Side-chain replacements in a nanobody against a TusE/DsrC/DsvC sulfur relay protein

The target is a sulfur relay protein of the TusE/DsrC/DsvC family from Desulfobulbaceae: MATIEHKGKTYEVDEDGFLLKGAEEWDENWVDYVKTVEGIVDITDEHQKVIDALQEYYKKNGIAPMVRILSKTTGFPLKRIYELFPSGPGKGACKMAGLPKPTGCV

The starting binder is a nanobody, numbered sequentially and not by an antibody scheme: EVQLVESGGGVVQPGGSLRLSCAASGFTLPTLQDAWYRQAAGIERELIASIHVNGVENYVDSVKGRFTISRDNSENTMYLQMNSLRAEDTGLYYCARVVPGTPPSLYWGQGTLVTVSS

Predicted structure:
């Protein structure tokens, strides 16, 4: 377990930087932190669509969706997801969405 | 000791060009992303351009098509080519580097001043 601080707030993270307390700690400041680490200039409606899809799927299923399911749900091909989240659907999008480290999402 | 040092700032007329450089030294870990930030008077520092280790580039809309971020790994230097400069581009320009870790580390340069005469 490790901690990070961003703009005055401290978060507990796993060794790969994923939010340990999930939805209980997740907020706009966490999104801003991951945005900064990833070099994303703005969180657009497309980014939000991916985040929402991940959070909804996780809430229903207890795991992150496979990339194929995420792509189908959002309508974005994998290439577009990498353009939106440079570290990809797992290390980028799932992390920003406040999900735990995914086992099936690479 | 890790260090980022910007250079290339100066005074330029509207419509002009500048090329900023950021020399990196002392880094032993691979880079996750390199970026340029801008700070105008009375405004918070804003990310304006980034280049990720995966090659993905991001630009804020106000500079898209005018500014280009690039990196020369053989010289451990990143650049910002700024064309078609406008008065609103005036500000202090910082380079920044994120390296992986738990947590990732964000490093900053000292800044180089760009003034676009009005």

All structures and effects described here are computed predictions, and none has been measured.

The first candidate combines Gln33Ile in CDR1, Ser50Thr and Asn58Gln in CDR2, and Val98Leu in CDR3, and predicted affinity decreases sharply. Ile33 still touches target Glu38 but cannot make glutamine's hydrogen bonds to the backbone of target Thr36 and Val37. Binder His52 also loses its bond to target Ser87. Thr50 and Leu98 keep their predecessors' contacts, while the longer Gln58 bonds to the target backbone at Val41 and Glu83. The losses may outweigh that gain, though no single replacement can be blamed.

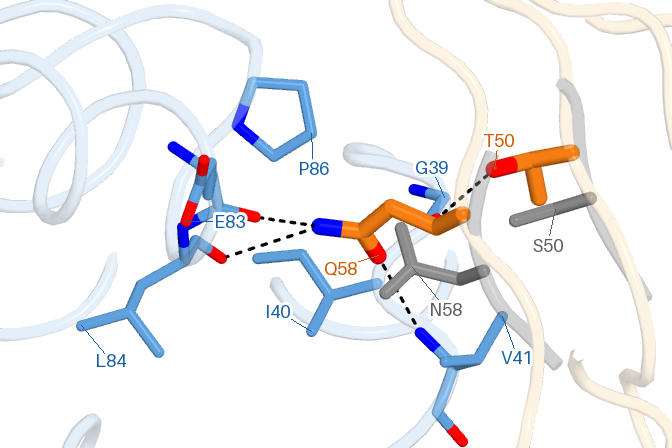
Asn58Gln and Ser50Thr are shown near target Gly39, Val41 and Glu83, with old side chains in gray, new ones in orange and target residues in blue. The close-ups each come from a single predicted structure, whose polar contacts are dashed; a bond that most other predictions lack is treated as absent in the text.

Leu32Val, made alone in CDR1 of the unchanged parent, gives a far poorer predicted binder. Leu32 only grazes target Val37 and Ser87, yet with valine the complex can no longer be modelled reliably. Such light contacts do not explain the result; leucine may help to shape its own loop.

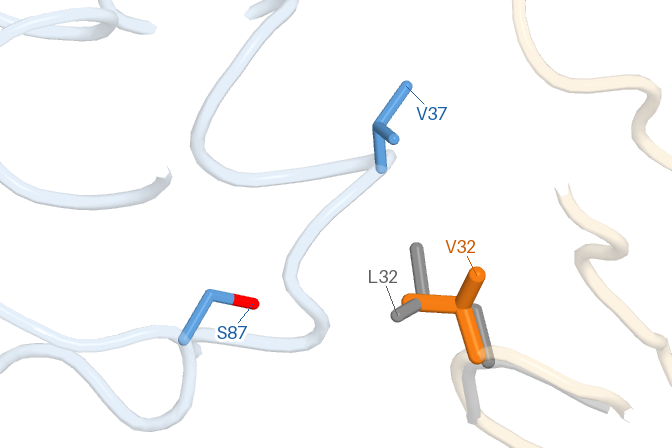
Leu32Val is shown with target Val37 and Ser87.

Pairing Leu32Ile with Asn54Phe has a strongly negative predicted effect. In the parent, Asn54 of CDR2 hydrogen-bonds to the backbone of target Pro86, which a phenyl ring cannot do. Isoleucine keeps the volume of leucine but branches closer to the main chain. No dependable binding mode emerges, and either change could be responsible.

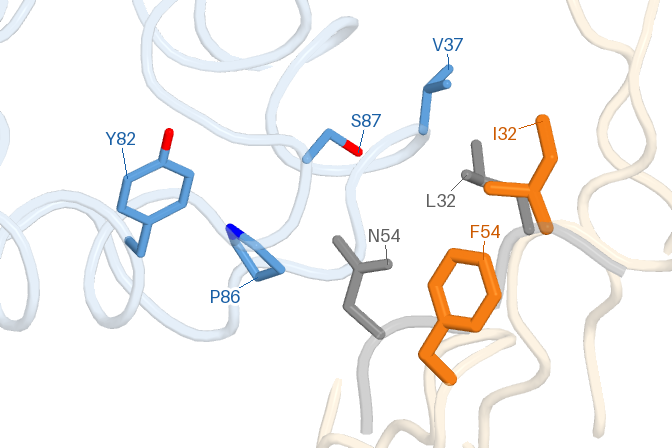
Asn54Phe and Leu32Ile appear beside target Val37, Tyr82, Pro86 and Ser87.

A candidate carrying His52Tyr, Asn54Gln, Tyr59Ala and Leu106Val is far inferior by the score. The parent's His52 lies against target Pro86 and Ser87 and bonds to the serine, an arrangement the longer tyrosine may not reproduce. Binder Tyr59 and Leu106 merely brush target Val41 and Thr36, respectively. The candidate's placement is too uncertain to assign new contacts.

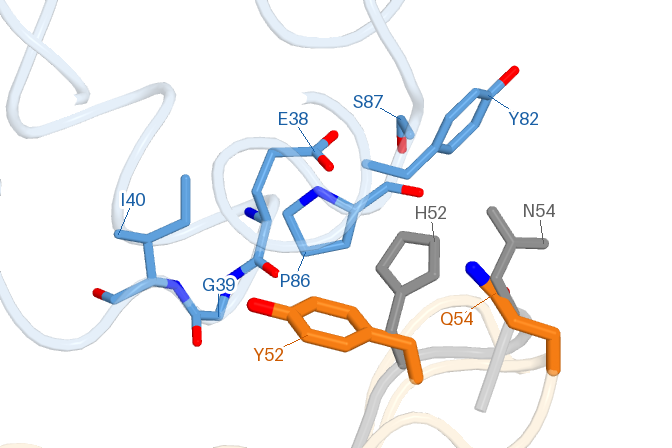
His52Tyr and Asn54Gln are overlaid on the parent's pose near target Glu38, Pro86 and Ser87.

With Leu32Ile, Ser50Asn, Asn54Asp and Thr102Tyr together, predicted affinity falls steeply. The parent's Ser50, Asn54 and Thr102 hydrogen-bond to the target backbone at Gly39, Pro86 and Glu15, respectively, so separate patches are altered at once. Such bonds depend on side-chain reach and a suitable donor, which may be why no convincing complex forms in the model.

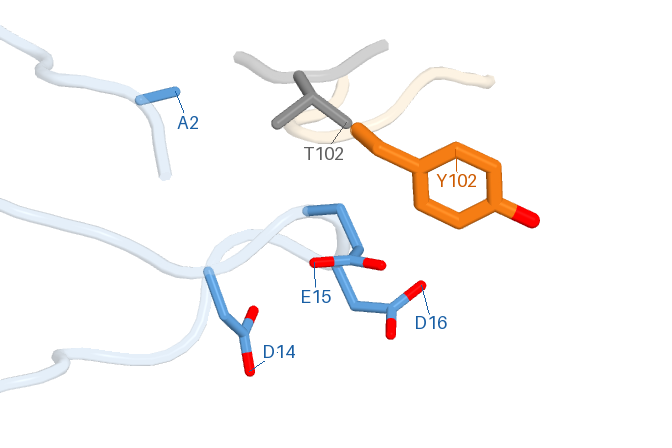
Thr102Tyr is drawn with target Ala2, Asp14, Glu15 and Asp16.

His52Ile with Val98Leu yields a much poorer predicted binder. Isoleucine offers neither the flat ring that rests on target Pro86 nor a nitrogen to bond with target Ser87, and leucine adds bulk where binder Val98 meets target Val37. Without a trustworthy model of the bound state, these possible causes remain unresolved.

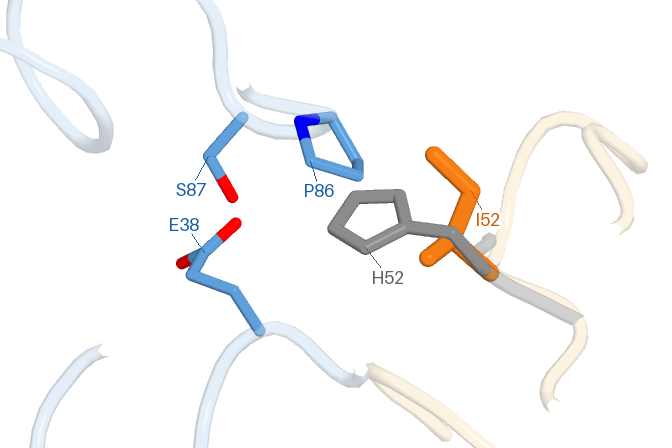
His52Ile is superimposed on the parent's pose beside target Glu38, Pro86 and Ser87.

Thr102Lys and Pro103Ile are made together in CDR3, and predicted affinity increases. Lys102 gives up threonine's hydrogen bond to the backbone of target Glu15 but stays against that residue, while Ile103 takes over proline's contact with target Ile4. A positive charge plausibly suits the acidic target loop of Asp14, Glu15 and Asp16, and isoleucine suits a hydrophobic neighbour, although their contributions cannot be separated. This candidate becomes the parent.

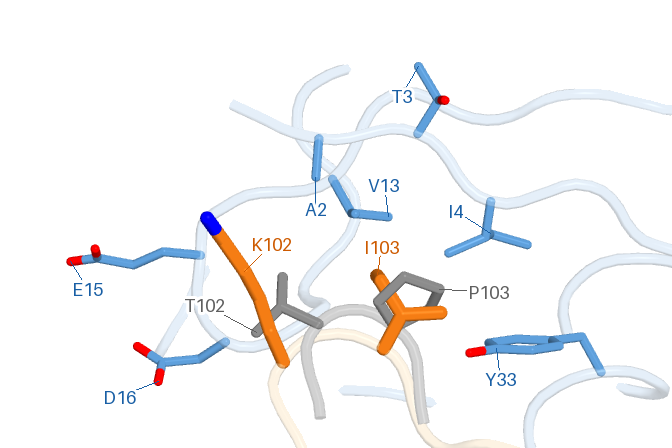
Thr102Lys and Pro103Ile are shown with target Ala2, Ile4, Glu15 and Asp16.

On this parent, the predicted effect of Gln33Trp is strongly negative. Gln33 bonds to the backbone of target Thr36 and Val37 and leans on Glu38, at the end of a target helix. The large, rigid indole may not fit there, and the nanobody finds no well-defined position on the target.

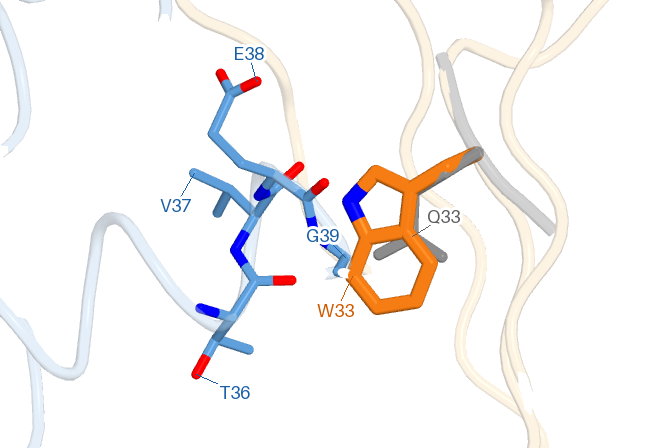
Gln33Trp appears with target Thr36, Val37, Glu38 and Gly39.

The CDR2 replacements His52Arg, Asn54Asp, Val56Ala and Asn58Trp make a candidate that is greatly inferior by the score. In the current parent, His52 bonds to both Glu38 and Ser87 of the target, Asn54 and Val56 engage target Pro86, and Asn58 rests on target Val41. Changing size and charge across this face probably spoils its fit, but the new contacts cannot be modelled with confidence.

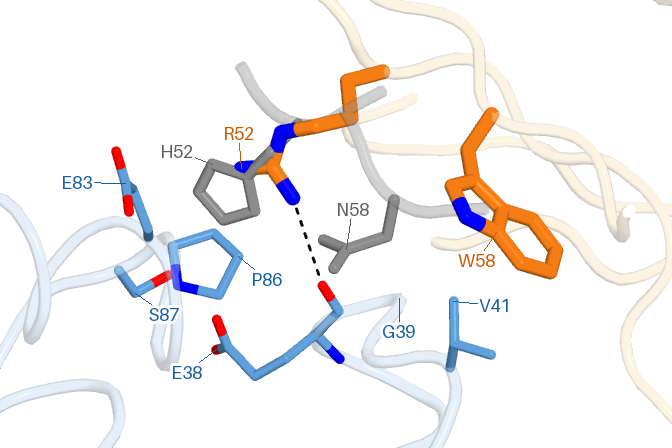
His52Arg and Asn58Trp are drawn near target Glu38, Val41, Glu83 and Ser87.

Leu106Phe, alone in CDR3, produces a better predicted binder. Where leucine hardly reached target Thr36, the aromatic ring lies against both Thr36 and Val37. Binder Leu32 also settles against target Val37, and binder Lys102 against target Ala2. The likely benefit is fuller coverage of the nonpolar surface of the target helix. Phe106 joins Lys102 and Ile103 in the parent.

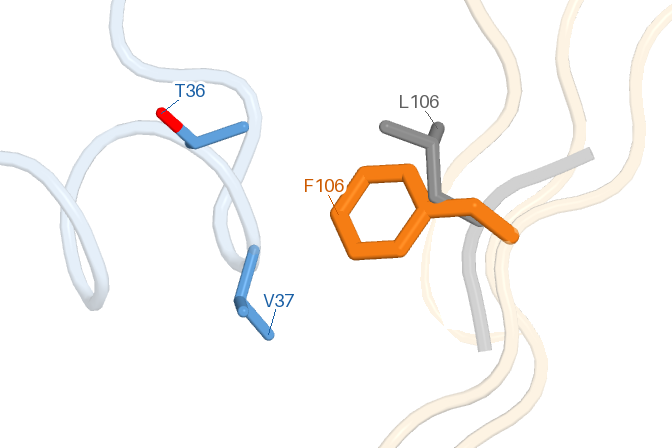
Leu106Phe is shown beside target Thr36 and Val37.

When Lys102Val is combined with Phe106Tyr, predicted affinity decreases greatly. In this parent, Lys102 forms a salt bridge with target Glu15 and touches target Ala2, whereas valine retains only packing against Glu15. Tyr106 preserves the ring contacts and adds hydrogen bonds to the backbone of target Thr36 and Val37, and binder Val60 gains contact with target Val41. These additions evidently do not compensate.

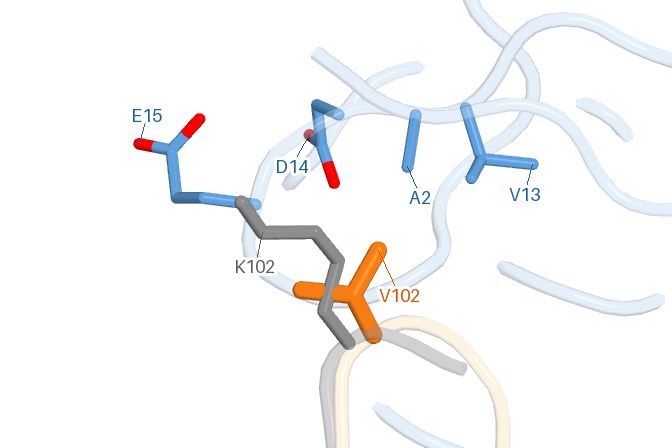
Lys102Val is drawn with target Ala2, Val13, Asp14 and Glu15.

Lys102Val by itself has a large negative predicted effect. The salt bridge to target Glu15 and the contact with target Ala2 disappear, and the interface loosens elsewhere: binder Leu32 leaves target Val37, and binder Gln33 and His52 lose their bonds to target Thr36 and Glu38, respectively. Valine thus suffices for a large loss in this parent, so the preceding result need not reflect on Tyr106.

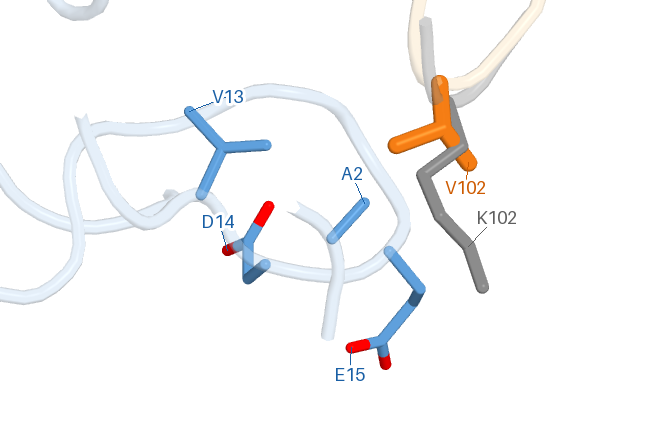
The single replacement Lys102Val appears near target Ala2 and Glu15.

Leu32Ile together with Asn54Asp is far inferior by the score. The parent's Leu32 sits against target Val37, and its Asn54 bonds to the backbone of target Pro86. Aspartate lacks the amide donor and brings a negative charge toward an acidic target, while isoleucine shares the early branching of the valine tried at position 32. Either could account for the absence of a reliable bound model.

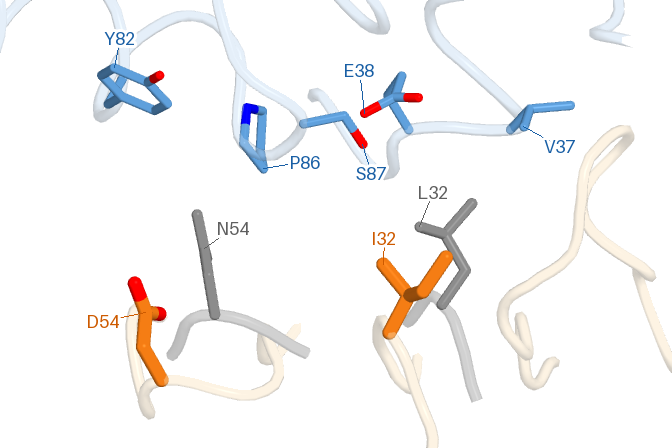
Leu32Ile and Asn54Asp are shown with target Val37, Glu38, Pro86 and Ser87.

Gln33Ser and Ser50Gln lower predicted affinity by a wide margin. Serine is probably too short to reach the target backbone at Thr36 and Val37 as Gln33 does, and glutamine may be too long for the place where Ser50 bonds to target Gly39. Both readings rest on the parent, since the candidate's docking is uncertain.

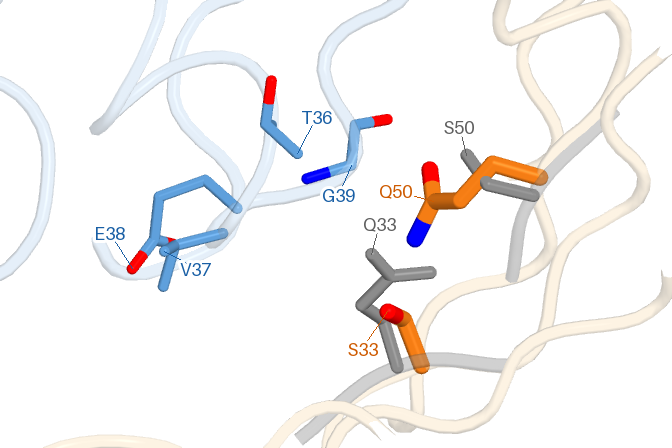
Gln33Ser and Ser50Gln are drawn along target Thr36 to Gly39.

The combination of His52Val, Tyr59Lys, Pro104Lys and Phe106Leu is a much poorer predicted binder. It removes the histidine's bonds to target Glu38 and Ser87, puts a charge where Pro104 meets the nonpolar target Val37, and withdraws the ring covering target Thr36 and Val37. Binder Tyr59 has little contact to lose. No clear binding geometry remains to show which change matters most.

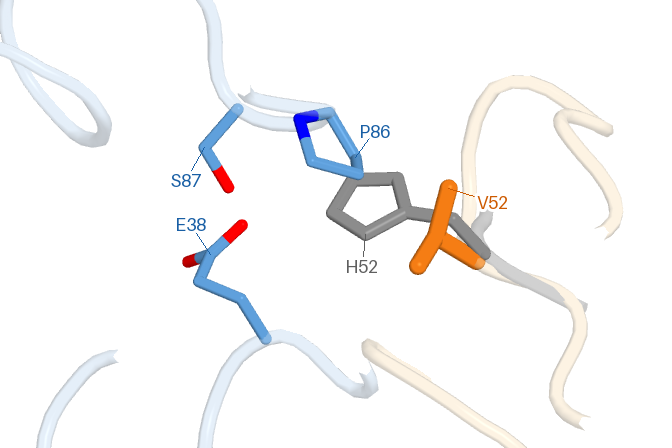
His52Val is laid onto the parent's pose with target Glu38, Pro86 and Ser87.

Gln33Phe leaves predicted affinity about the same. The hydrogen bonds to the target backbone are lost, but the ring spreads over target Val37, Glu38 and Gly39. Binder Val56 and Val60 gain contacts with target Glu83 and Val41, while binder Leu32 and Ser50 lose packing and His52 loses its bond to target Glu38. New packing seems to balance these losses, with a phenyl ring accommodated where the larger indole apparently was not. The parent keeps Gln33.

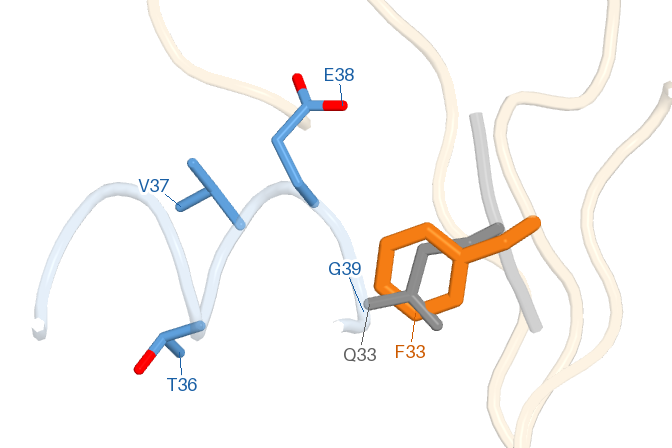
Gln33Phe is shown against target Thr36, Val37, Glu38 and Gly39.

For Asn54Gln with Tyr59Val, the predicted effect is negative. Glutamine, one methylene longer, loses the bond to the backbone of target Pro86 and scarcely touches it. Binder position 59 stays at the margin of target Val41, against which binder Val60 now packs. The lost bond may contribute, but so may removal of the tyrosine ring from the nanobody's own structure.

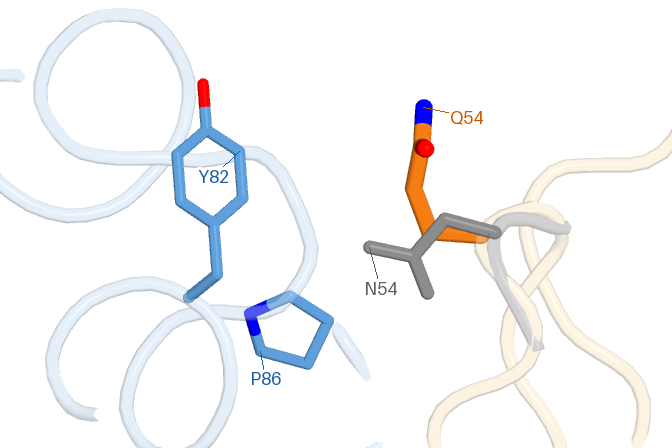
Asn54Gln appears beside target Tyr82 and Pro86.

A candidate with Asn54Ser, Pro100Val, Lys102Val and Ile103Pro is superior by the score. Ser54 forgoes the bond to target Pro86, and binder position 100 makes no lasting target contact before or after. Val102 lacks the salt bridge but lies against both Glu15 and Asp16 of the target, while the restored Pro103 keeps contact with target Ile4; neither reaches target Ala2. The contacts alone do not explain the gain. Because Lys102Val was costly by itself, moving the proline from position 100 to 103 may reshape CDR3 to suit valine. All four replacements pass into the parent.

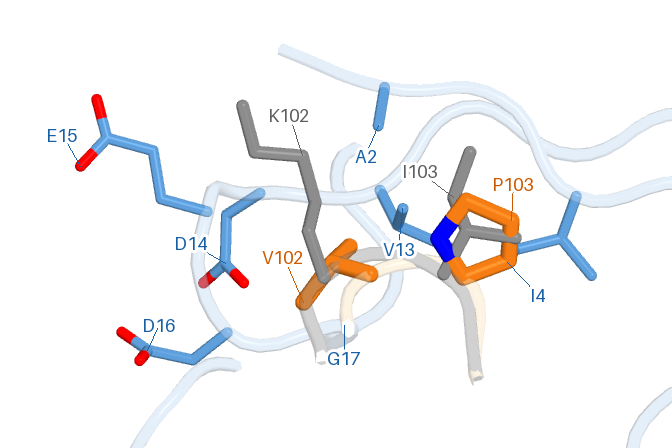
Lys102Val and Ile103Pro are drawn with target Ala2, Ile4, Glu15 and Asp16.

With Ser54Arg and Pro103Gln, predicted affinity decreases. Arg54 extends to target Tyr82, and Gln103 bonds to the backbone of target Thr3 while touching Thr3 and Ile4, but binder Val102 loses its contact with target Asp16. Ordering two flexible side chains and giving up proline's rigidity may cost more than the new contacts return. Neither replacement is kept.

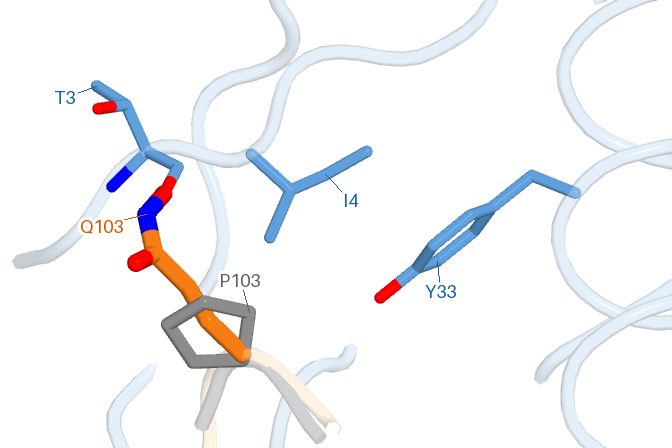
Pro103Gln is shown with target Thr3, Ile4 and Tyr33.

The best design carries Asn54Ser, Pro100Val, Thr102Val and Leu106Phe relative to the start, and is a far better predicted binder with a confidently modelled interface. Its sequence is: EVQLVESGGGVVQPGGSLRLSCAASGFTLPTLQDAWYRQAAGIERELIASIHVSGVENYVDSVKGRFTISRDNSENTMYLQMNSLRAEDTGLYYCARVVVGVPPSFYWGQGTLVTVSS

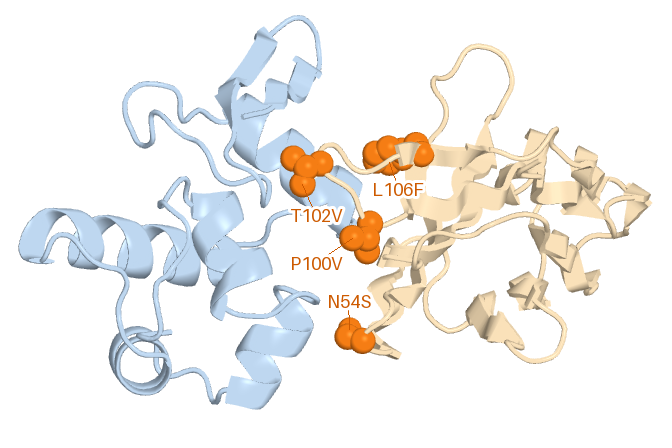
The whole final complex is shown with the target in pale blue, the binder in pale orange and the side chains that differ from the start as orange spheres.

The predictions favor a binder that surrounds target Val37 with nonpolar side chains: Leu32, Pro104 and an aromatic ring at position 106, which also covers target Thr36. Beside them, binder position 33 takes glutamine to bond with the helix backbone, or phenylalanine about equally well. A small Ser50 bonds to target Gly39, and His52 bridges target Glu38 and Ser87, although neither position was varied alone. Binder Leu47, Asn58 and Val60 cover target Val41, and binder Val56 meets target Glu83 and Pro86. Serine suffices at binder position 54 in the best design.

At the acidic target loop around Glu15, the favored residue depends on the rest of CDR3: Lys102 alongside Pro100 and Ile103, or Val102 alongside Val100 and Pro103, in both cases with a nonpolar residue 103 against target Ile4. The predictions disfavor valine at binder position 32, and possibly isoleucine, as well as tryptophan at 33 and every tested combination that replaces His52. They also caution against adding hydrogen bonds at the expense of existing contacts.